# Recognition of a VapC9 PIN-like domain by a minibinder

The target is the VapC9 PIN-like domain-containing protein from unclassified Candidatus Micrarchaeota.

Target sequence: MCVMRFPMAAEPIEQKKEKRLVLLDTNMFFLPFKFRVDILSEIDRLVEEPYRLGVASQSAGELSHLLKKKGTGRGAHSAAVFLNQLVAEGRVTTIPSVGRVDDWLFRHAKQNQSIVCTNDILLKLRLKRAKLKVIALRQQDHLDYA

Starting binder sequence: NEEDKDDLDALQGLLMLAKSYPKKFLVDYIKEEVKFFKKKYKGRKDKISKRIRKVIKKIEKILKEREQ

Co-folded model of the target and the binder:
Amino acid sequence: MCVMRFPMAAEPIEQKKEKRLVLLDTNMFFLPFKFRVDILSEIDRLVEEPYRLGVASQSAGELSHLLKKKGTGRGAHSAAVFLNQLVAEGRVTTIPSVGRVDDWLFRHAKQNQSIVCTNDILLKLRLKRAKLKVIALRQQDHLDYA
Amino acid sequence: NEEDKDDLDALQGLLMLAKSYPKKFLVDYIKEEVKFFKKKYKGRKDKISKRIRKVIKKIEKILKEREQ
Repeated sequence: MCVMRFPMAAEPIEQKKEKRLVLLDTNMFFLPFKFRVDILSEIDRLVEEPYRLGVASQSAGELSHLLKKKGTGRGAHSAAVFLNQLVAEGRVTTIPSVGRVDDWLFRHAKQNQSIVCTNDILLKLRLKRAKLKVIALRQQDHLDYA
Repeated sequence: NEEDKDDLDALQGLLMLAKSYPKKFLVDYIKEEVKFFKKKYKGRKDKISKRIRKVIKKIEKILKEREQ
């Protein structure tokens, strides 16, 4: 048996761009702490192809700001911590964004044929008109395609 | 009363995270949140505070088992 060389502690993350980009509106990160929805498990169930997760950098920044804001609810604080941990682990990528976040999410998703996770009614309608897949909260207890 | 409901919902979320996401930094965060809620709801006798303390105990059990 040949001597195996083990790589460093973490396996390399595949760098191919052909994985489906799933864009998360950062309001999705409140759902675990409002409705007991395991958003990552739900996305994994719904997306039947290889995928990667992304958030707008502006939205990640806004959520992280809640960690410093007086009066922030404990659930919102936990949502920010959860997102920050997922970014630190490389499970969610922050993508540079500019302008109004809902416009950016729409344009970026259209350019990349991305799936978008959002509960914003107007953004959902806009995405559906453009024939893009939308994942949203249903019945306050699970995610589904809108 | 709305605050207590919000706290229960947040704790249920932390319970789910403890079950599903056993990374050290998140575990350490959850421990600190549990300490906060444990102190906040200590000694209260109403129905929702008893429910809150039950959820806290579930979280503590999971975190202790994972230290094994």

All structures and effects on binding described here are computed, and none has been measured.

## The first helix and the loop

The first variant has isoleucine in place of the binder's Asp7, a first-helix residue with no steady target contact. Predicted affinity decreases sharply, and no reliable binding pose emerges. The contacts do not explain the loss. The starting design remains the reference, the best design so far, on which each variant is built.

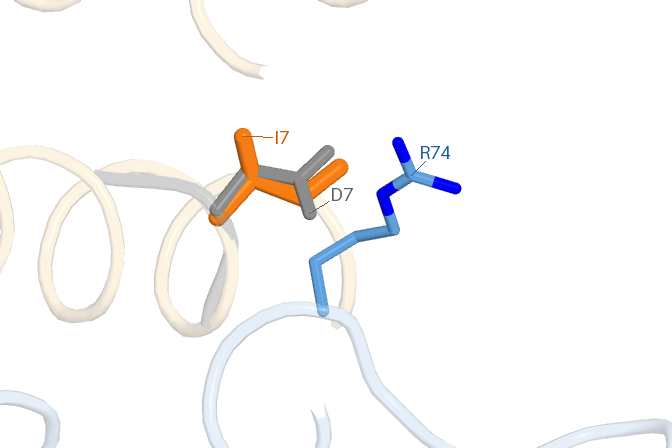
Isoleucine (orange) in place of Asp7 (gray), overlaid on the reference pose, with target Arg74 (blue). These views use one predicted model apiece and draw its polar contacts as dashes; only those that persist from model to model count as bonds in the text.

Tyrosine goes in place of both Met16, which lies against target Pro32, Arg36, Val37 and Asp38, and Lys23, a loop residue touching target Glu89. This variant is predicted to bind far worse and cannot be placed with confidence. A rigid ring may fit poorly where flexible methionine sits, but the two mutations are not separated.

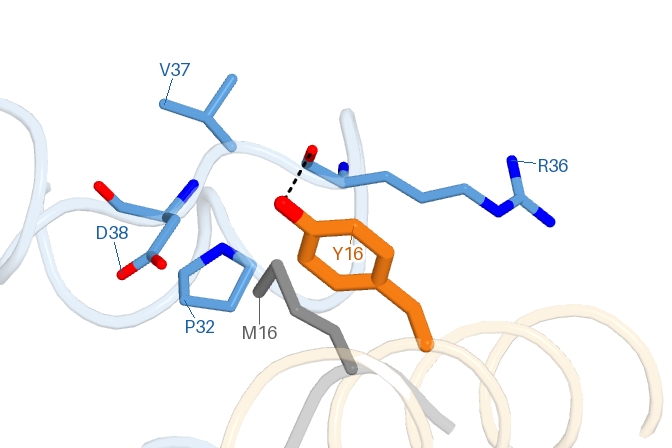
Tyrosine in place of Met16, with target Pro32, Arg36, Val37 and Asp38.

## Around the target helix bearing Arg74 and Ser78

Histidine is tried in place of Tyr29, a second-helix residue that hydrogen-bonds to target His77 and Ser78 and touches Val81. The modelled interaction gets stronger, and this variant becomes the reference. His29 keeps a hydrogen bond to Ser78 and the contact with Val81. Elsewhere, binder Leu14, Tyr21 and Lys23 gain packing against target Phe33, Asp38 and Gln85, respectively, suggesting that the smaller ring lets the binder settle more snugly.

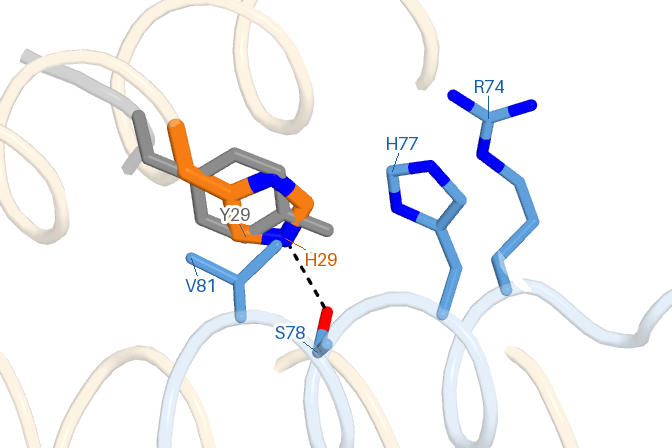
Histidine in place of Tyr29, with target Arg74, His77, Ser78 and Val81.

The next variant has phenylalanine in place of both Gln12 and Leu14, aspartate in place of Glu33, and tyrosine in place of Phe37. Gln12 touches target Arg36 and Leu14 target Phe33, while target Arg74 forms a salt bridge with Glu33 and rests against Phe37. The combination is computed to be strongly unfavorable and yields no dependable pose. The shorter aspartate may strain the salt bridge, or the added rings may crowd the interface.

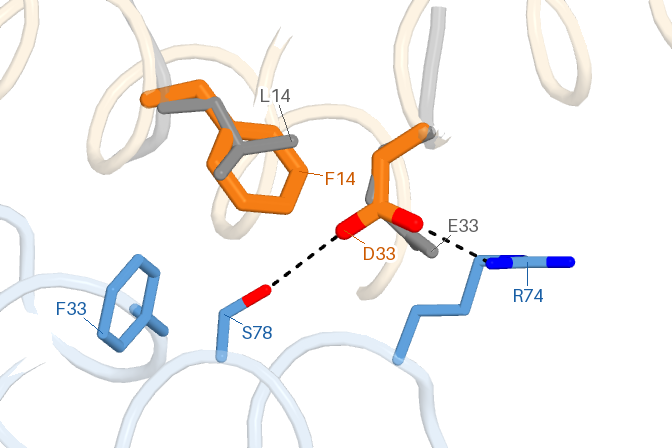
Aspartate in place of Glu33 and phenylalanine in place of Leu14, with target Phe33, Arg74 and Ser78.

Phenylalanine in place of His29, the partner of target Ser78 and Val81, is expected to reduce affinity greatly. The new ring touches target Phe33, Val81, Phe82 and Gln85 but cannot hydrogen-bond to Ser78, and binder Tyr21 loses target Phe82. Since tyrosine and histidine both bond to Ser78, a polar group here probably matters more than broader nonpolar contact.

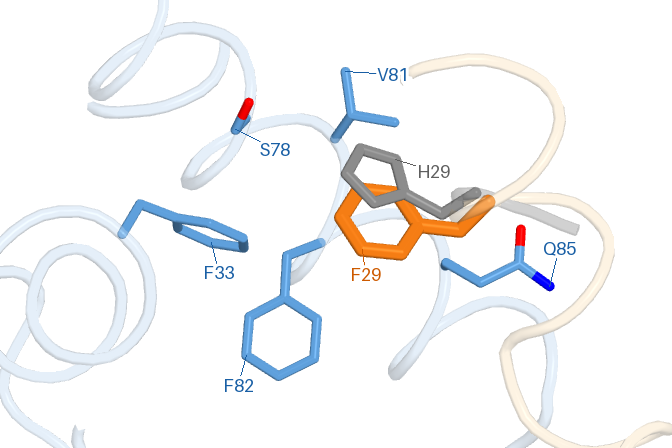
Phenylalanine in place of His29, with the reference overlaid on the new pose and target Phe33, Ser78, Val81, Phe82 and Gln85.

## The edges of the interface

Methionine goes in place of Asp9, which only grazes target Pro32, Phe33 and Lys34. Predicted affinity is essentially unchanged, and the reference stays. Met9 lies against target Lys34 and Phe35, but this added contact seems worth little.

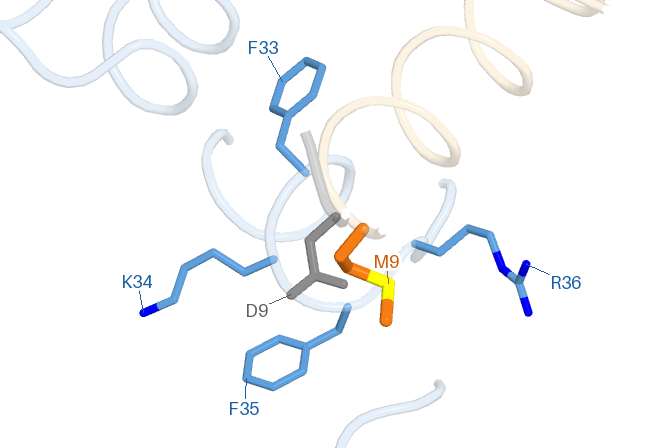
Methionine in place of Asp9, with target Phe33, Lys34, Phe35 and Arg36.

Asparagine in place of Asp7 is paired with serine in place of Pro22; neither old residue steadily touches the target. The pair is predicted to bind better and is carried forward. Asn7 only brushes target Arg74, and Ser22 has no steady partner. However, binder Tyr21 gains target Arg91 and binder Phe25 gains target Phe82 and Leu86, while Lys23 leaves target Gln85. Removing proline may let the loop adjust, although neither mutation is isolated.

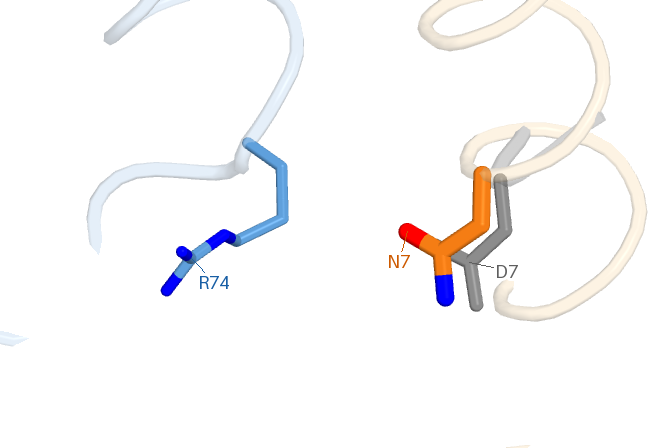
Asparagine in place of Asp7, with target Arg74.

## The target's Phe82 patch and Arg36 loop

Histidine is tried in place of Phe25, which rests on target Phe82, Gln85, Leu86 and Glu89. The modelled interaction gets weaker. His25 merely skims target Val81 and Gln85, and binder Tyr21 and Leu26 lose some packing. A smaller, polar ring probably covers this partly hydrophobic patch less well.

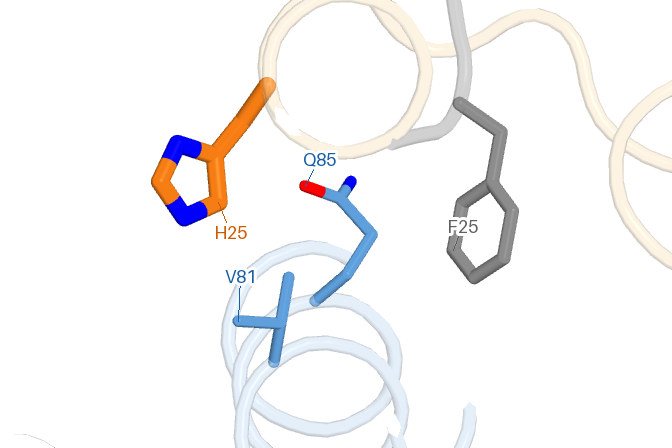
Histidine in place of Phe25, with the reference overlaid on the new pose and target Val81 and Gln85.

Tyrosine goes in place of Asp9, now against target Lys34, and lysine in place of Met16, which spans target Pro32, Arg36, Val37 and Asp38. Predicted affinity decreases. Tyr9 hydrogen-bonds to Arg36, and Lys16 bonds to that residue's backbone and touches Asp38, but no longer reaches Pro32 or Val37. The new polar bonds may not repay the lost methionine packing, though either mutation could contribute.

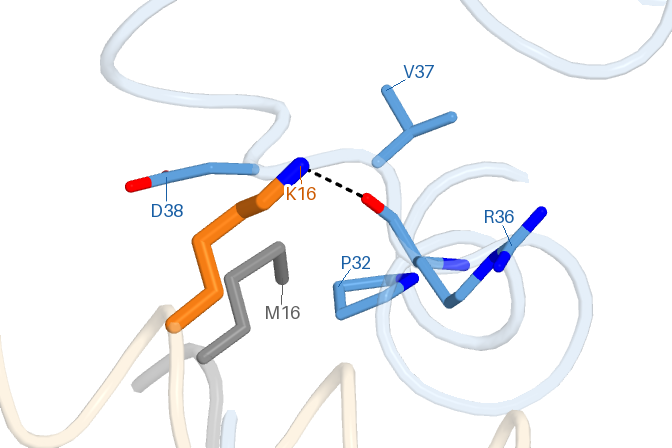
Lysine in place of Met16, with target Pro32, Arg36, Val37 and Asp38.

Another variant has methionine in place of both Gly13 and Leu14, leucine in place of Phe25, and serine in place of Leu26. Gly13 grazes target Pro32, Phe33 and Arg36, Leu14 touches target Phe33, and Phe25 and Leu26 cover the surface around target Phe82 and Gln85. The set is expected to reduce affinity severely, and its pose is unresolved. Crowding at position 13 and thinner hydrophobic cover at 25 and 26 are both plausible causes.

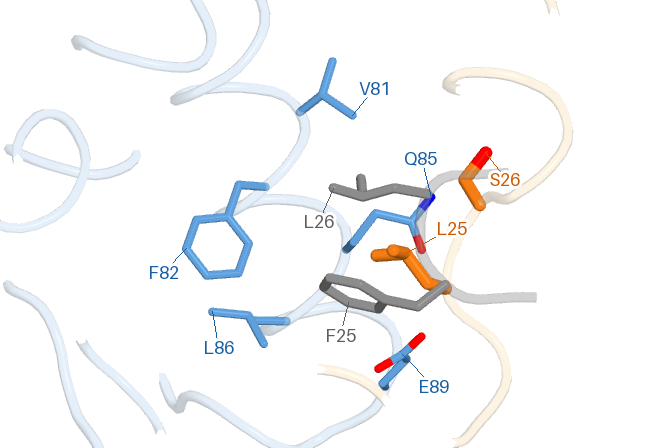
Leucine in place of Phe25 and serine in place of Leu26, with target Val81, Phe82, Gln85, Leu86 and Glu89.

## The target's charged side chains

Glutamate in place of Phe36, which lies against target Arg74, is computed to be highly unfavorable. Despite its complementary charge, Glu36 finds no steady partner. The backbone hydrogen bond between binder Ala10 and target Phe33 also disappears, as does Tyr21's contact with target Arg91. Aromatic packing on the arginine may help hold the whole binder in position.

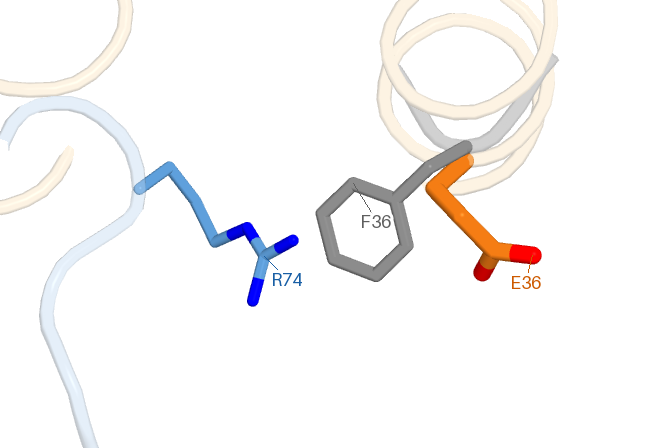
Glutamate in place of Phe36, with target Arg74.

Asparagine in place of Asp9, the neighbor of target Lys34, leaves the modelled interaction about as strong as before and is not adopted. Asn9 keeps that contact, while binder Tyr21 loses its packing against target Asp38. A negative charge at position 9 appears dispensable.

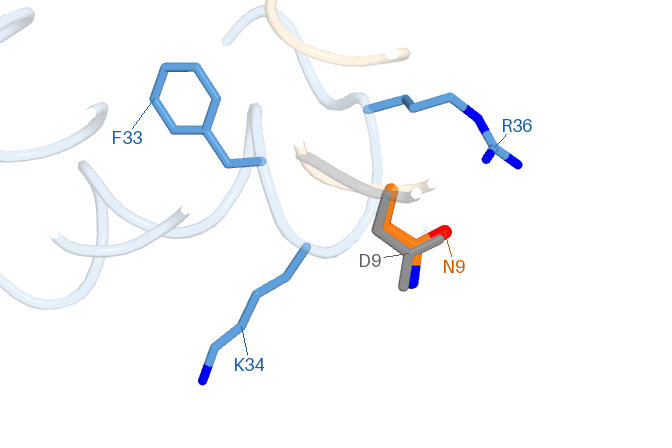
Asparagine in place of Asp9, with target Phe33, Lys34 and Arg36.

Asparagine in place of Asp9 is then combined with alanine in place of both Leu11 and Val34, and tyrosine in place of Lys23. Of the old residues, only Asp9 steadily touches the target, at Lys34. Predicted affinity increases, making this variant the reference.

Asn9 adds a hydrogen bond to target Arg36, and neither alanine makes steady contact. Tyr23 takes over the hydrogen bond to target Asp38 from binder Tyr21 and nestles against target Leu40 and Phe82. Binder Ser22 and Phe25 engage target Arg91, while Leu17 leaves target Phe82. Tyr23 is a plausible contributor, but its effect is not isolated. Its fit here suggests that the earlier double-tyrosine variant suffers from Tyr16 or from its different background, including Pro22.

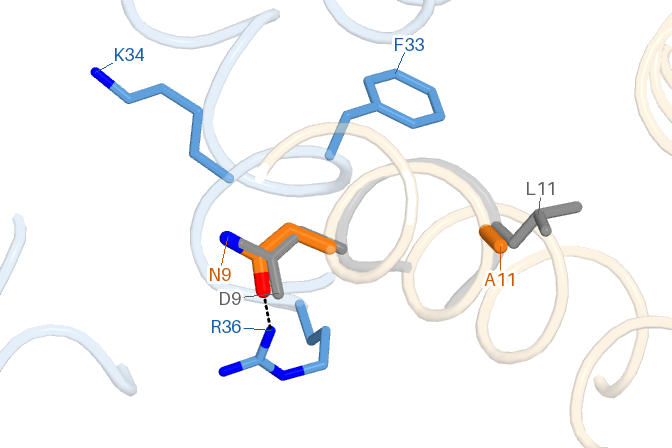
Asparagine in place of Asp9 and alanine in place of Leu11, with target Phe33, Lys34 and Arg36.

## Around target Phe33

Tyrosine goes in place of Gly13, which lightly touches target Pro32, Phe33 and Arg36. The modelled interaction gets much weaker. Tyr13 reaches target Pro32, Phe33, Ser78 and Ala79, but Phe33 loses both its backbone bond to binder Ala10 and its contact with Leu14. The ring probably acts as a wedge where glycine allows close approach.

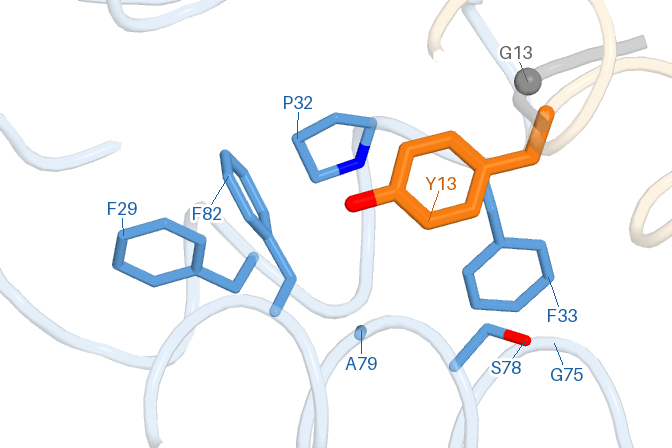
Tyrosine in place of Gly13, with target Phe29, Pro32, Phe33, Gly75, Ser78, Ala79 and Phe82.

A further variant has glutamate in place of Asp6, proline in place of Ser22, lysine in place of Tyr23 and phenylalanine in place of His29. Asp6 has no steady partner, whereas the Ser22 backbone, Tyr23 and His29 hydrogen-bond to target Arg91, Asp38 and Ser78, respectively. The variant is predicted to bind much worse. Those bonds vanish, although binder Ser20 and Tyr21 now bond to Asp38. Glu6 only brushes target Phe33, and the new phenylalanine again packs broadly. Its earlier result alone makes it a likely cause, and the loop reversions may add to the loss.

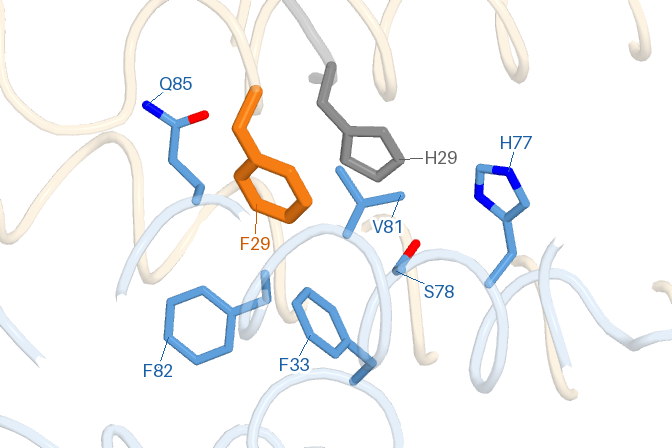
Phenylalanine in place of His29, with target Phe33, His77, Ser78, Val81, Phe82 and Gln85.

Arginine goes in place of Gln12, which hydrogen-bonds to target Arg36, and valine in place of Leu14, which touches target Phe33. The pair is computed to be roughly neutral, and the reference stands. Arg12 still lies against Arg36 but trades the hydrogen bond for a close like charge, and Val14 keeps Phe33. New contacts from binder Ala10 and Leu17 to target Arg74 and Phe82 may offset any repulsion.

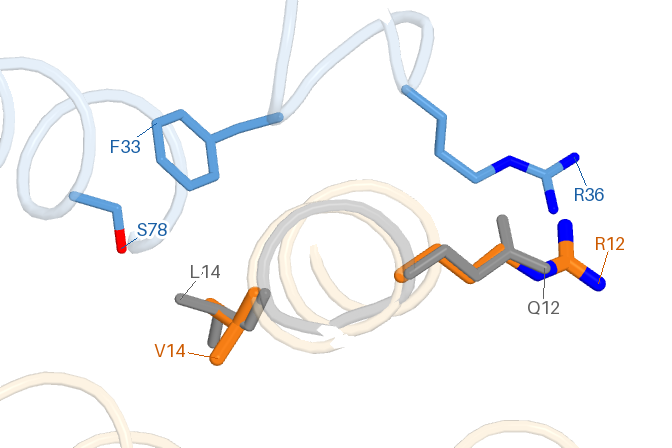
Valine in place of Leu14 and arginine in place of Gln12, with target Phe33, Arg36 and Ser78.

## The interface as a whole

The best design carries Asn7, Asn9, Ala11, Ser22, Tyr23, His29 and Ala34, and is predicted to bind far better than the starting binder, with a confidently modelled interface.

Final binder sequence: NEEDKDNLNAAQGLLMLAKSYSYKFLVDHIKEEAKFFKKKYKGRKDKISKRIRKVIKKIEKILKEREQ

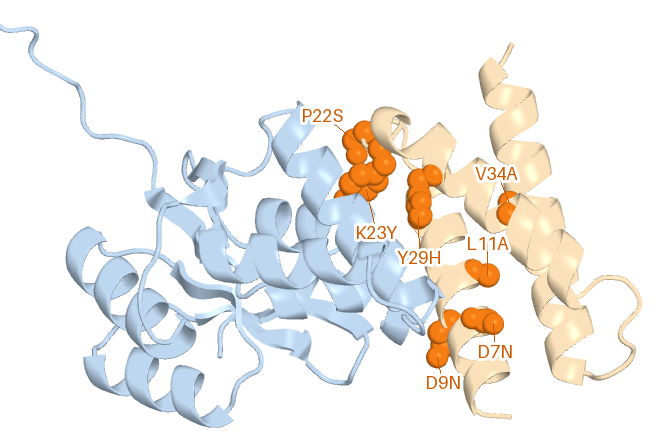
The final complex, with the target pale blue, the binder pale orange and side chains that differ from the start as orange spheres.

The predictions favor a first helix lying close to target Phe33, with a backbone hydrogen bond from Ala10, glycine at 13 and aliphatic side chains at 14 and 17. Methionine suits position 16, against the target's Arg36 loop, while position 9 tolerates varied chemistry. In the binder's loop, the favored arrangement has Ser22 beside target Arg91 and Tyr23 bridging target Asp38, Leu40 and Phe82.

On the second helix, the predictions favor hydrophobic Phe25 and Leu26 around target Leu86 and Phe82, a compact hydrogen-bonding ring at 29 for target Ser78, and Glu33, Phe36 and Phe37 around target Arg74. They argue against isoleucine at 7, bulk at 13, histidine at 25, phenylalanine at 29 and glutamate at 36.